The difficulty with this site is its charge. The target is the flagella synthesis protein from Sodalis, and the antibody Fv examined here sits across two helical stretches and the loop that leads into one of them. Acidic side chains stud the surface, a few histidines and an arginine sit among them, and only small greasy patches lie between. A binder has to pair with or shield the charges while still finding enough nonpolar surface to bury. Nothing here was measured in a laboratory: the structures and the binding outcomes alike are computed predictions. Residues are numbered sequentially along each chain, not by an antibody scheme.

Target sequence: MKTLETLLAAMAELLIKLEATLAQEQQLLSAGQVNAPLLHRTTETKDEQLSTLQHMNHQRQLLEQETGLQAPYESDAGLHADWEIILNHTRALQQRNQRNGLLLDVHLKLNQRGLSTMSEQRSLSRMYDPTGHASAQALLGPKFSV

Starting antibody, heavy and light variable domains: VH: EVKLEESGGGLVQPGGSMKLSCAASGFPFADFSMDWVRQSPEKGLEWVAEILPGEENPAIHYAESVKGRFTVSRDDSKSSVYLQMNSLRAEDTGIYYCSGAMFQYWGQGTLVTVSA VL: QVVLTQSPGIMSASPGEKVTITCSASSSLRYMYWFQQKPGTSPKLWIYSTSNLASGVPARFRGSGSGTSYSLTISRMEAEDAATYYCQQVNTYPLTFGGGTKLEIK

Predicted structure:
Amino acid sequence: MKTLETLLAAMAELLIKLEATLAQEQQLLSAGQVNAPLLHRTTETKDEQLSTLQHMNHQRQLLEQETGLQAPYESDAGLHADWEIILNHTRALQQRNQRNGLLLDVHLKLNQRGLSTMSEQRSLSRMYDPTGHASAQALLGPKFSV
Amino acid sequence: EVKLEESGGGLVQPGGSMKLSCAASGFPFADFSMDWVRQSPEKGLEWVAEILPGEENPAIHYAESVKGRFTVSRDDSKSSVYLQMNSLRAEDTGIYYCSGAMFQYWGQGTLVTVSA
Amino acid sequence: QVVLTQSPGIMSASPGEKVTITCSASSSLRYMYWFQQKPGTSPKLWIYSTSNLASGVPARFRGSGSGTSYSLTISRMEAEDAATYYCQQVNTYPLTFGGGTKLEIK
């Protein structure tokens, strides 16, 4: 059984890992020639982390129903502090993920060799919607604002 | 880039009043708590007040040493937080920092001197 | 209110030395925040939730602890690490800071 304390801590730890994954993704997308296999593995890791974060947020909402506590947890200084850390990290990650989507779009237009295979193009496009926006934006957006 | 800028400090006599302002930019101000923290050589860092997000009736918390004398408020349309300080005492002297999102962002501080 | 006692108040370390700063709480806490402050500047969040490094903090920093005993460790002192370090609890109101540890380079 998880408490809100342990769940918020786990969410913060996952966000730190996701920051590292997005930084690696940005580095790969900023290179002159894209390492498509490594980018693919990095985007798969990102997908898994975002899916796990979505699951944890759902668990948080269930715990809110059970305990009667609600974000932003006004009466518990510690939970409120955890929530604001998570909320701000999530906002920053949404912005970085959106920037990485734009960088990928530039590469698709300029460097056909790095992304010419159907498999590589399909895998990369699963991270972003058809307009190039981050696929996890709905999960990480206003949900956390309550 | 997140930016917090305090203003309104200066010299004031004991028993006087002063209002500090903090203008914020670079983050969604209305979604986050804002805090006032002061610093003096005698007491080091001392938390003063916190105002949580909320449109109509945001939760507010004060340090015991300032309850009844200080009032924190926020104006989300101006992305600003304020500290009204009344009945000032010599021990209120210090640098007053505005801090946001549970201490992730800090301004440069404004000096308040309470002296006869 | 929760009183935080930092130790030592002042210390010096040579480059490459391991540094440990401690923070004791008067009651049990869930986690600790740490701040770095250099002269003439505002505090910066350095470590949050006991062990998480804030953005841009070098990997030589480590936070640890639980209950009433917490520490900040620098595995190898660098000249740029000279600063005052404050612990803070945000577990219960009123929020409180430790008295600070001034870390100097030898």

The first step paired heavy-chain E50S with light-chain Y48K. Heavy-chain Glu50, in CDR-H2, only grazed target His80. Light-chain Tyr48, a framework residue, lay against target Ile85 and hydrogen-bonded to His89. What the pair did, basically, was reduce binding, according to the prediction, so the starting antibody remained the reference. Ser50 made no steady contact, and Lys48 kept only a slight touch on His89. Losing an aromatic ring beside Ile85 probably hurt, though the two mutations were not separated.

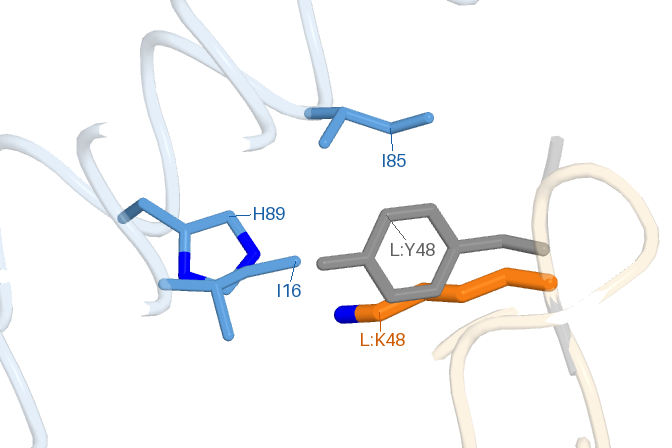
Light-chain Y48K, with the old side chain in gray, the new one in orange, and target residues Ile16, Ile85 and His89 in blue. Here and below, any dashes link polar atoms that lie close in one sampled model; the description keeps to bonds found in a majority of the models.

The next step combined heavy-chain D31I with light-chain L95Y. Asp31, in CDR-H1, lightly touched target Glu84, Leu87 and Ser145; Leu95, in CDR-L3, lightly touched Ala77. The double mutant yielded a binder that, compared to the reference, was predicted to grip the target less firmly, and it was dropped. Ile31 still brushed Glu84 and Leu87, and Tyr95 gained a real contact with Ala77. Elsewhere, however, heavy-chain Met102 lost its contact with His80 and light-chain Val90 its backbone hydrogen bond with Gly78, which may have outweighed that gain.

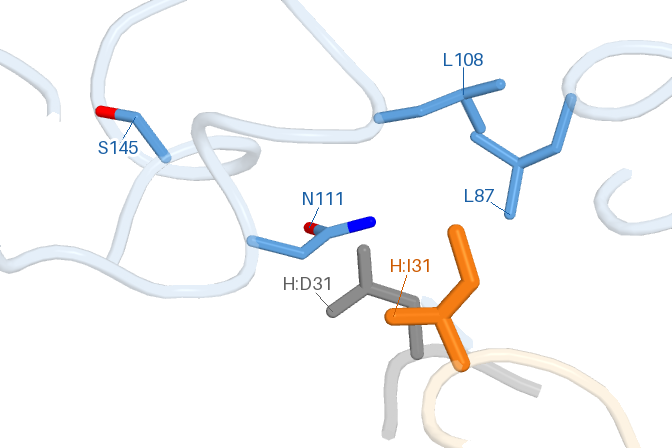
Heavy-chain D31I, with target residues Leu87, Leu108, Asn111 and Ser145.

Three mutations came together in the following step: heavy-chain G26A, light-chain R30H and light-chain Y93K. Gly26 merely brushed target Arg91. Light-chain Arg30, in CDR-L1, formed salt bridges with Glu5 and Asp76, and light-chain Tyr93, in CDR-L3, covered Ala77. It seems that this trio, when placed in the reference, was strongly unfavorable to predicted binding, and the reference stood. None of the three new residues could be placed with confidence, so the contacts say little; giving up arginine's full positive charge opposite two acids is a plausible part of the cost.

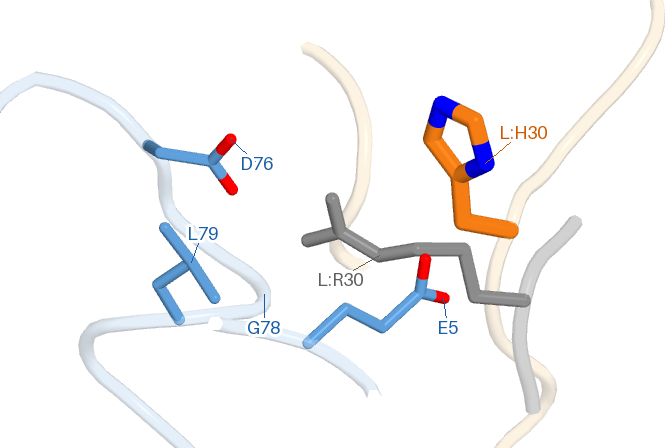
Light-chain R30H, with target residues Glu5, Asp76, Gly78 and Leu79.

Heavy-chain F32N was then tried with light-chain L95Y. Phe32, in CDR-H1, lay against target Glu84, Leu87 and Asn88, while Leu95 again had only its light touch on Ala77. What the two did, basically, was reduce binding in the prediction, and neither was kept. Asn32 hydrogen-bonded to Asn88, but heavy-chain Gln104 lost both its hydrogen bond and its packing there, and Tyr95 made only slight contacts. The likely reason is that a small polar side chain did not replace the nonpolar surface of phenylalanine.

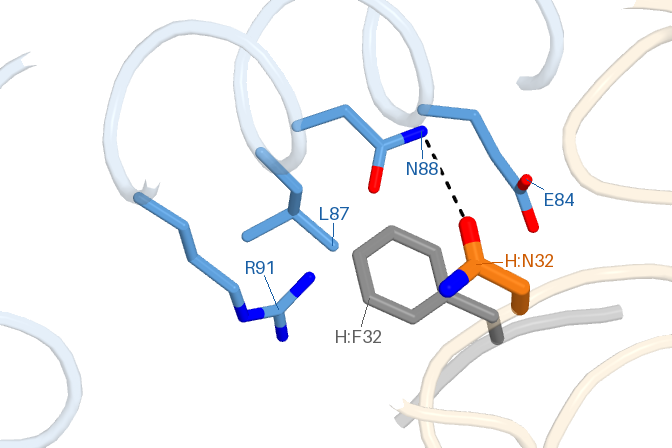
Heavy-chain F32N, with target residues Glu84, Leu87, Asn88 and Arg91.

The same loop changed again in the next step, with heavy-chain F32G and S33R. Phe32 had the contacts just described; its neighbor Ser33 hydrogen-bonded to target His80 and Glu84 and made a further backbone hydrogen bond to Glu84. This pair yielded a binder that, compared to the reference, was expected to grip the target less firmly, so the reference was unchanged. Gly32 touched nothing steadily, and Arg33 lay against His80 without the serine's hydrogen bonds. Met102 also lost its backbone hydrogen bond to Glu84. Arginine's bulk may have disturbed this spot, but the glycine could equally have contributed.

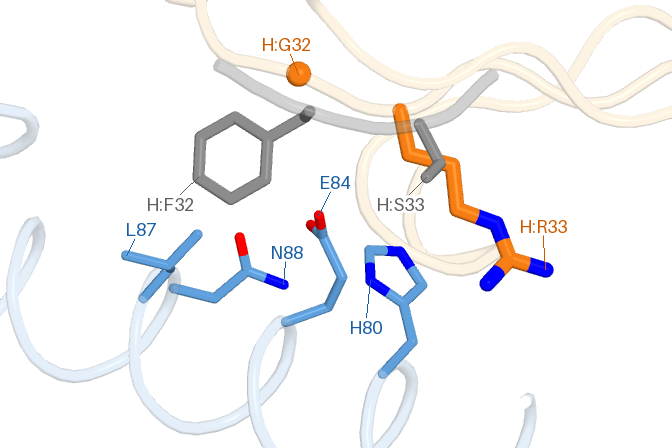
Heavy-chain S33R and F32G, with target residues His80, Glu84, Leu87 and Asn88.

Heavy-chain G26A, D31G and S33A made up the next step. Gly26 and Asp31 had only glancing contacts, with Arg91 for the former and with Glu84, Leu87 and Ser145 for the latter, whereas Ser33 held its hydrogen bonds to His80 and Glu84. It seems that the trio, when placed in the reference, was unfavorable to predicted binding; it was not carried forward. Ala33 kept the backbone hydrogen bond to Glu84 and rested on His80, but alanine has no hydroxyl, so the side-chain hydrogen bonds disappeared. That loss is the clearest candidate among the three.

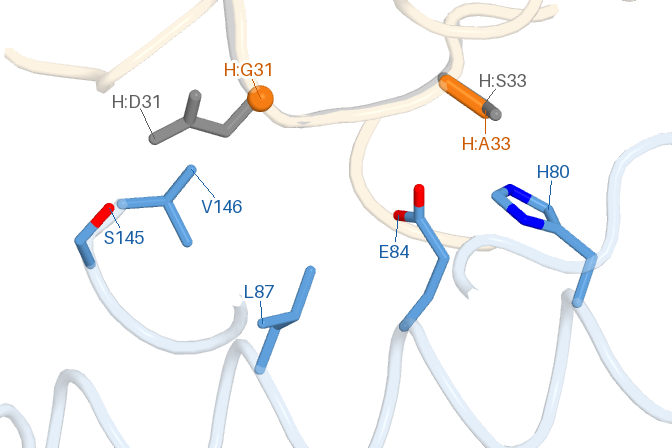
Heavy-chain S33A and D31G, with target residues His80, Glu84, Leu87, Ser145 and Val146.

Next came heavy-chain L52N with heavy-chain Y105H. Leu52, in CDR-H2, covered target Glu74 and His80, and Tyr105, in CDR-H3, hydrogen-bonded to Asn88 and Arg91. What these mutations did, basically, was reduce binding, as modelled, and the reference held. Asn52 touched the same two residues, but His105 had no steady contact. Heavy-chain Asp31 picked up a salt bridge with Arg91, evidently not enough to compensate. The lost tyrosine hydrogen bonds offer one likely reason.

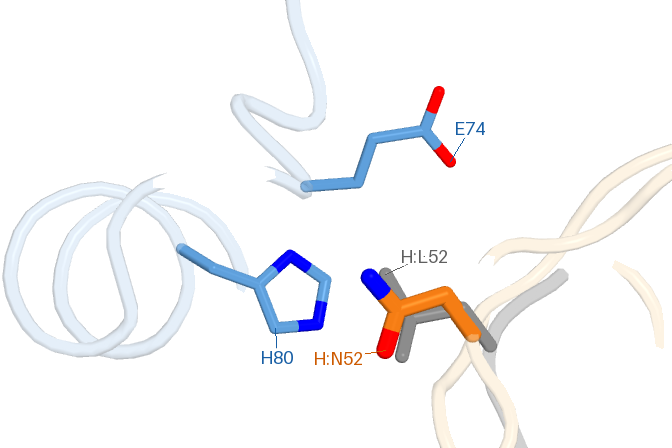
Heavy-chain L52N, with target residues Glu74 and His80.

L52N returned in the next step, now with light-chain V90N. Leu52 was as before; Val90, in CDR-L3, shared a backbone hydrogen bond with Gly78 and set its side chain against Ala81. The combination yielded a binder that, compared to the reference, was predicted to grip the target far less firmly, and it was discarded. Both new residues kept their listed contacts, while light-chain Tyr31 lost its hydrogen bond to Asp82 and Asn91 its backbone bond with Gly78. Polar asparagine is a poorer match than valine for Ala81, which may explain part of the drop but hardly all of it.

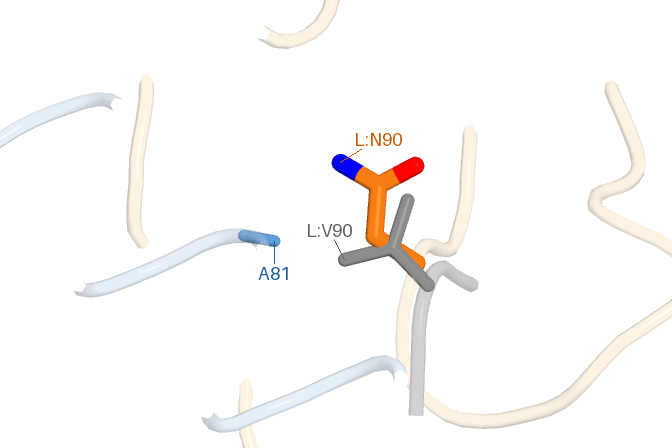
Light-chain V90N, with target residue Ala81.

Heavy-chain P28Y and L52F followed. Pro28, in CDR-H1, sat against target Arg91, and Leu52 against Glu74 and His80. It seems that the pair, when placed in the reference, was favorable to predicted binding, and the double mutant became the new reference. Tyr28 stayed on Arg91, while Phe52 kept both earlier contacts and added Pro72. Asp31 also formed a salt bridge with Arg91, though Tyr105 lost its hydrogen bond there. The larger aromatic side chains probably covered more of the surface, but the two contributions cannot be divided.

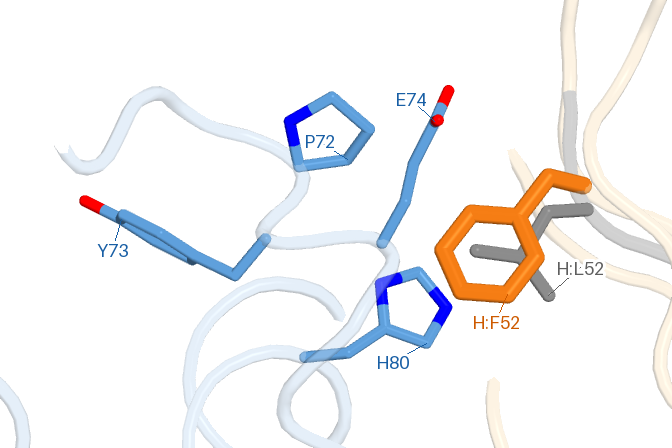
Heavy-chain L52F, with target residues Pro72, Tyr73, Glu74 and His80.

On that background came heavy-chain G54S, light-chain Y31N and light-chain S51K. Gly54 and light-chain Ser51 had no steady contact with the target; light-chain Tyr31 hydrogen-bonded to and lay against Asp82. What the three did, basically, was boost binding, the prediction said, and all were carried into a new reference. Ser54 still touched nothing, and Asn31 only skimmed Asp82. Lys51 formed a salt bridge with Glu13, the most readily explained gain, since a positive charge now faced an acid that had been left unpaired.

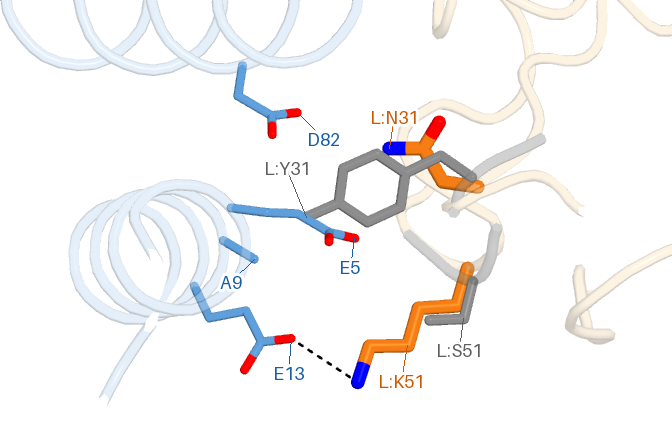
Light-chain Y31N and S51K, with target residues Glu5, Ala9, Glu13 and Asp82.

The next step put heavy-chain F52Y together with light-chain N31D. Phe52 covered Pro72, Glu74 and His80, and Asn31 lightly touched Asp82. The pair yielded a binder that, compared to the reference, was predicted to grip the target about as firmly, so the reference was retained. Tyr52 stayed on Glu74 and His80 but lost Pro72, and Asp31 of the light chain brought a negative charge close to target Asp82. That repulsion would be expected to cost something, yet no clear penalty appeared.

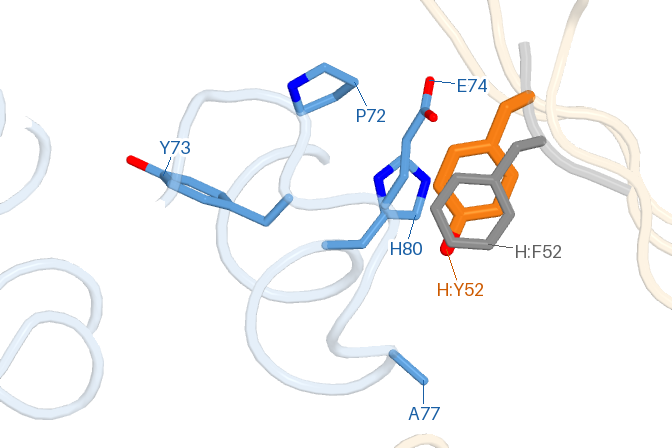
Heavy-chain F52Y, with target residues Pro72, Tyr73, Glu74, Ala77 and His80.

Heavy-chain F32Y and S33R were then introduced together. Phe32 still lay against Glu84, Leu87 and Asn88, and Ser33 still hydrogen-bonded to His80 and Glu84. It seems that this pair, when placed in the reference, was unfavorable to computed binding, and it went no further. Tyr32 turned to Arg91, with a hydrogen bond and packing, while Arg33 merely rested on His80. Met102 again lost its backbone hydrogen bond to Glu84. As before, replacing a small hydrogen-bonding serine with a bulky arginine is a likely contributor.

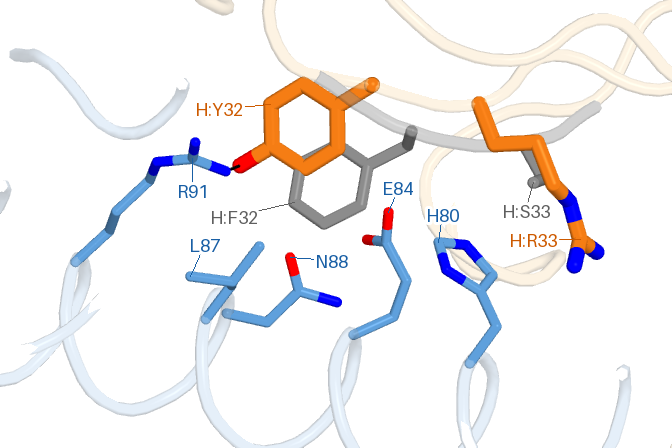
Heavy-chain F32Y and S33R, with target residues His80, Glu84, Leu87, Asn88 and Arg91.

Heavy-chain F32G came back, this time with heavy-chain A101P. Phe32 had its usual three contacts, and Ala101, in CDR-H3, only brushed Glu84. What the two did, basically, was boost binding, by prediction, and they entered the new reference. Gly32 and Pro101 each touched Glu84 only slightly. Next to the proline, though, Met102 gained contacts with Ile85 and Asn88 while giving up Ala81. Proline's rigidity may have favored that arrangement of the loop, but this is a tentative reading.

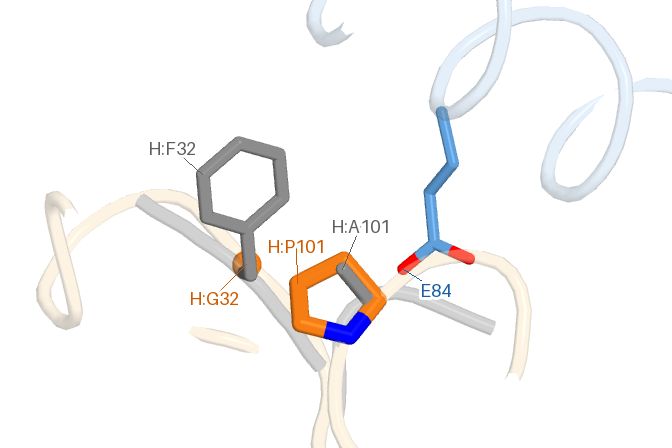
Heavy-chain F32G and A101P, the old binder laid onto the new pose, with target residue Glu84.

Heavy-chain Y28F and A59L were tested next. Tyr28 sat on Arg91, and Ala59, in CDR-H2, on Glu74. The double mutant yielded a binder that, compared to the reference, was expected to grip the target about as firmly, and the reference stayed. Phe28 and Leu59 kept the same partners. The tyrosine hydroxyl therefore seems to matter little, consistent with the aromatic ring doing most of the work at position 28.

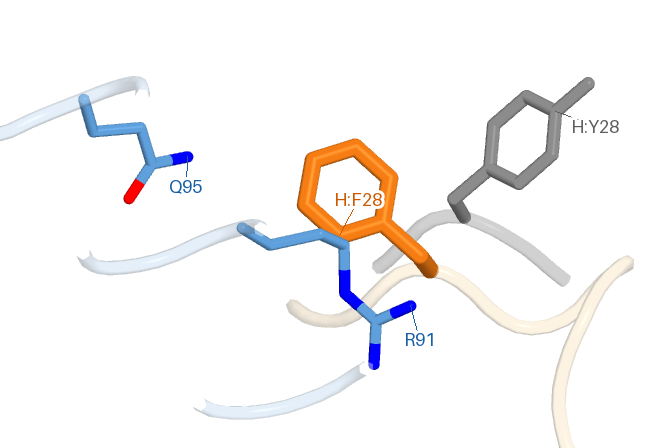
Heavy-chain Y28F, with target residues Arg91 and Gln95.

Two neighbors in CDR-L3 changed in the following step, light-chain V90M and N91Q. Both original residues shared backbone hydrogen bonds with target Gly78, and Val90 also covered Ala81. It seems that the pair, when placed in the reference, was unfavorable to predicted binding, and it was set aside. Met90 and Gln91 preserved all of those contacts, but heavy-chain Met102 lost its backbone hydrogen bond to Glu84 and its packing on Asn88. The longer side chains may have fitted less well, though the contacts do not show this directly.

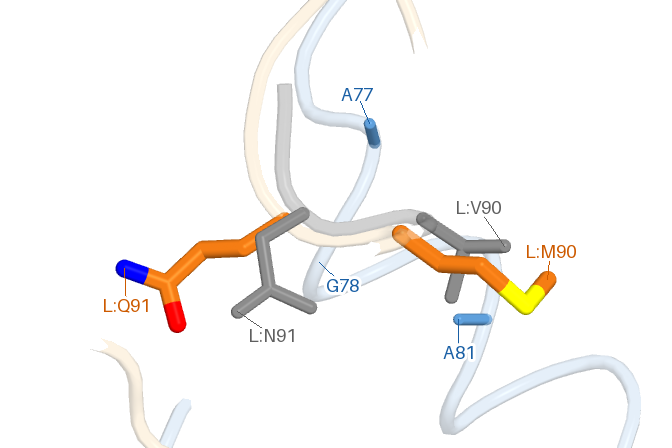
Light-chain V90M and N91Q, with target residues Ala77, Gly78 and Ala81.

Light-chain Y33F and N91M came next. Tyr33, in CDR-L1, lightly touched Ala81 and Ile85, and Asn91 held its backbone hydrogen bond with Gly78. What the pair did, basically, was reduce binding by a large margin in the prediction, and the reference was kept. Phe33 still grazed Ile85 and Met91 kept the backbone bond, but Met102 lost its backbone hydrogen bond to Glu84 and its contacts with Ile85 and Asn88. Why such modest local changes reached that far is not explained by the contacts.

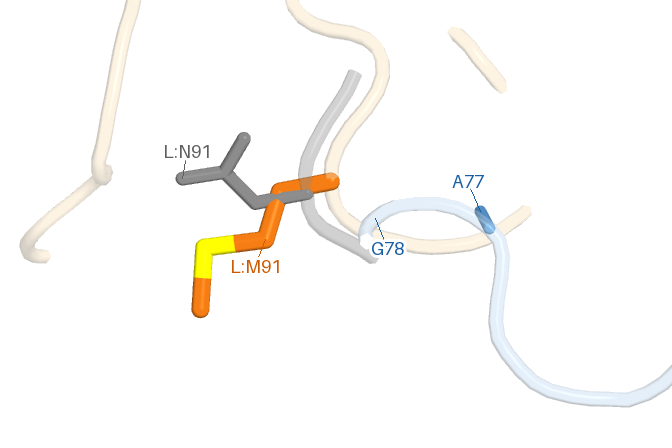
Light-chain N91M, with target residues Ala77 and Gly78.

The best design overall was thus the one that gained F32G and A101P, on top of heavy-chain P28Y, L52F and G54S and light-chain Y31N and S51K. Its predicted binding was far stronger than that of the starting antibody.

Best design, heavy and light variable domains: VH: EVKLEESGGGLVQPGGSMKLSCAASGFYFADGSMDWVRQSPEKGLEWVAEIFPSEENPAIHYAESVKGRFTVSRDDSKSSVYLQMNSLRAEDTGIYYCSGPMFQYWGQGTLVTVSA VL: QVVLTQSPGIMSASPGEKVTITCSASSSLRNMYWFQQKPGTSPKLWIYSTKNLASGVPARFRGSGSGTSYSLTISRMEAEDAATYYCQQVNTYPLTFGGGTKLEIK

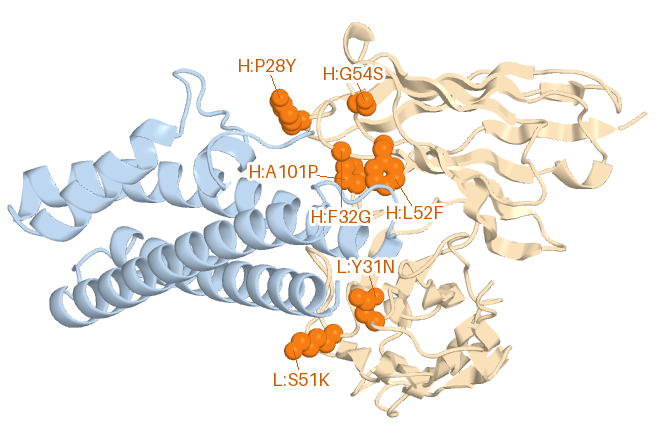
The whole final complex, with the target in pale blue, the binder in pale orange, and side chains that differ from the start as orange spheres.

Taken together, the predictions favor a binder that answers this target's charges and covers the patches between them. On the heavy chain, they favor an aromatic residue at 28 against Arg91 and another at 52 over Glu74 and His80; asparagine at 52 appeared only in weaker designs. Ser33 looks worth keeping, since both alanine and arginine there accompanied losses, always alongside other mutations. Phe32 seems dispensable when Pro101 is present, and Met102 is best left free to reach Glu84, Ile85 and Asn88. On the light chain, positive charge suits position 30, facing Glu5, and position 51, facing Glu13. Tyr48 and Tyr93 are best kept aromatic beside Ile85 and Ala77, and Val90 and Asn91 unchanged beside Gly78, because every substitution tried at these four sites came with a loss. What to avoid is trading nonpolar cover for small polar groups, or crowding residues that already fit. Most mutations were tested in company, so these remain leanings, not proven rules.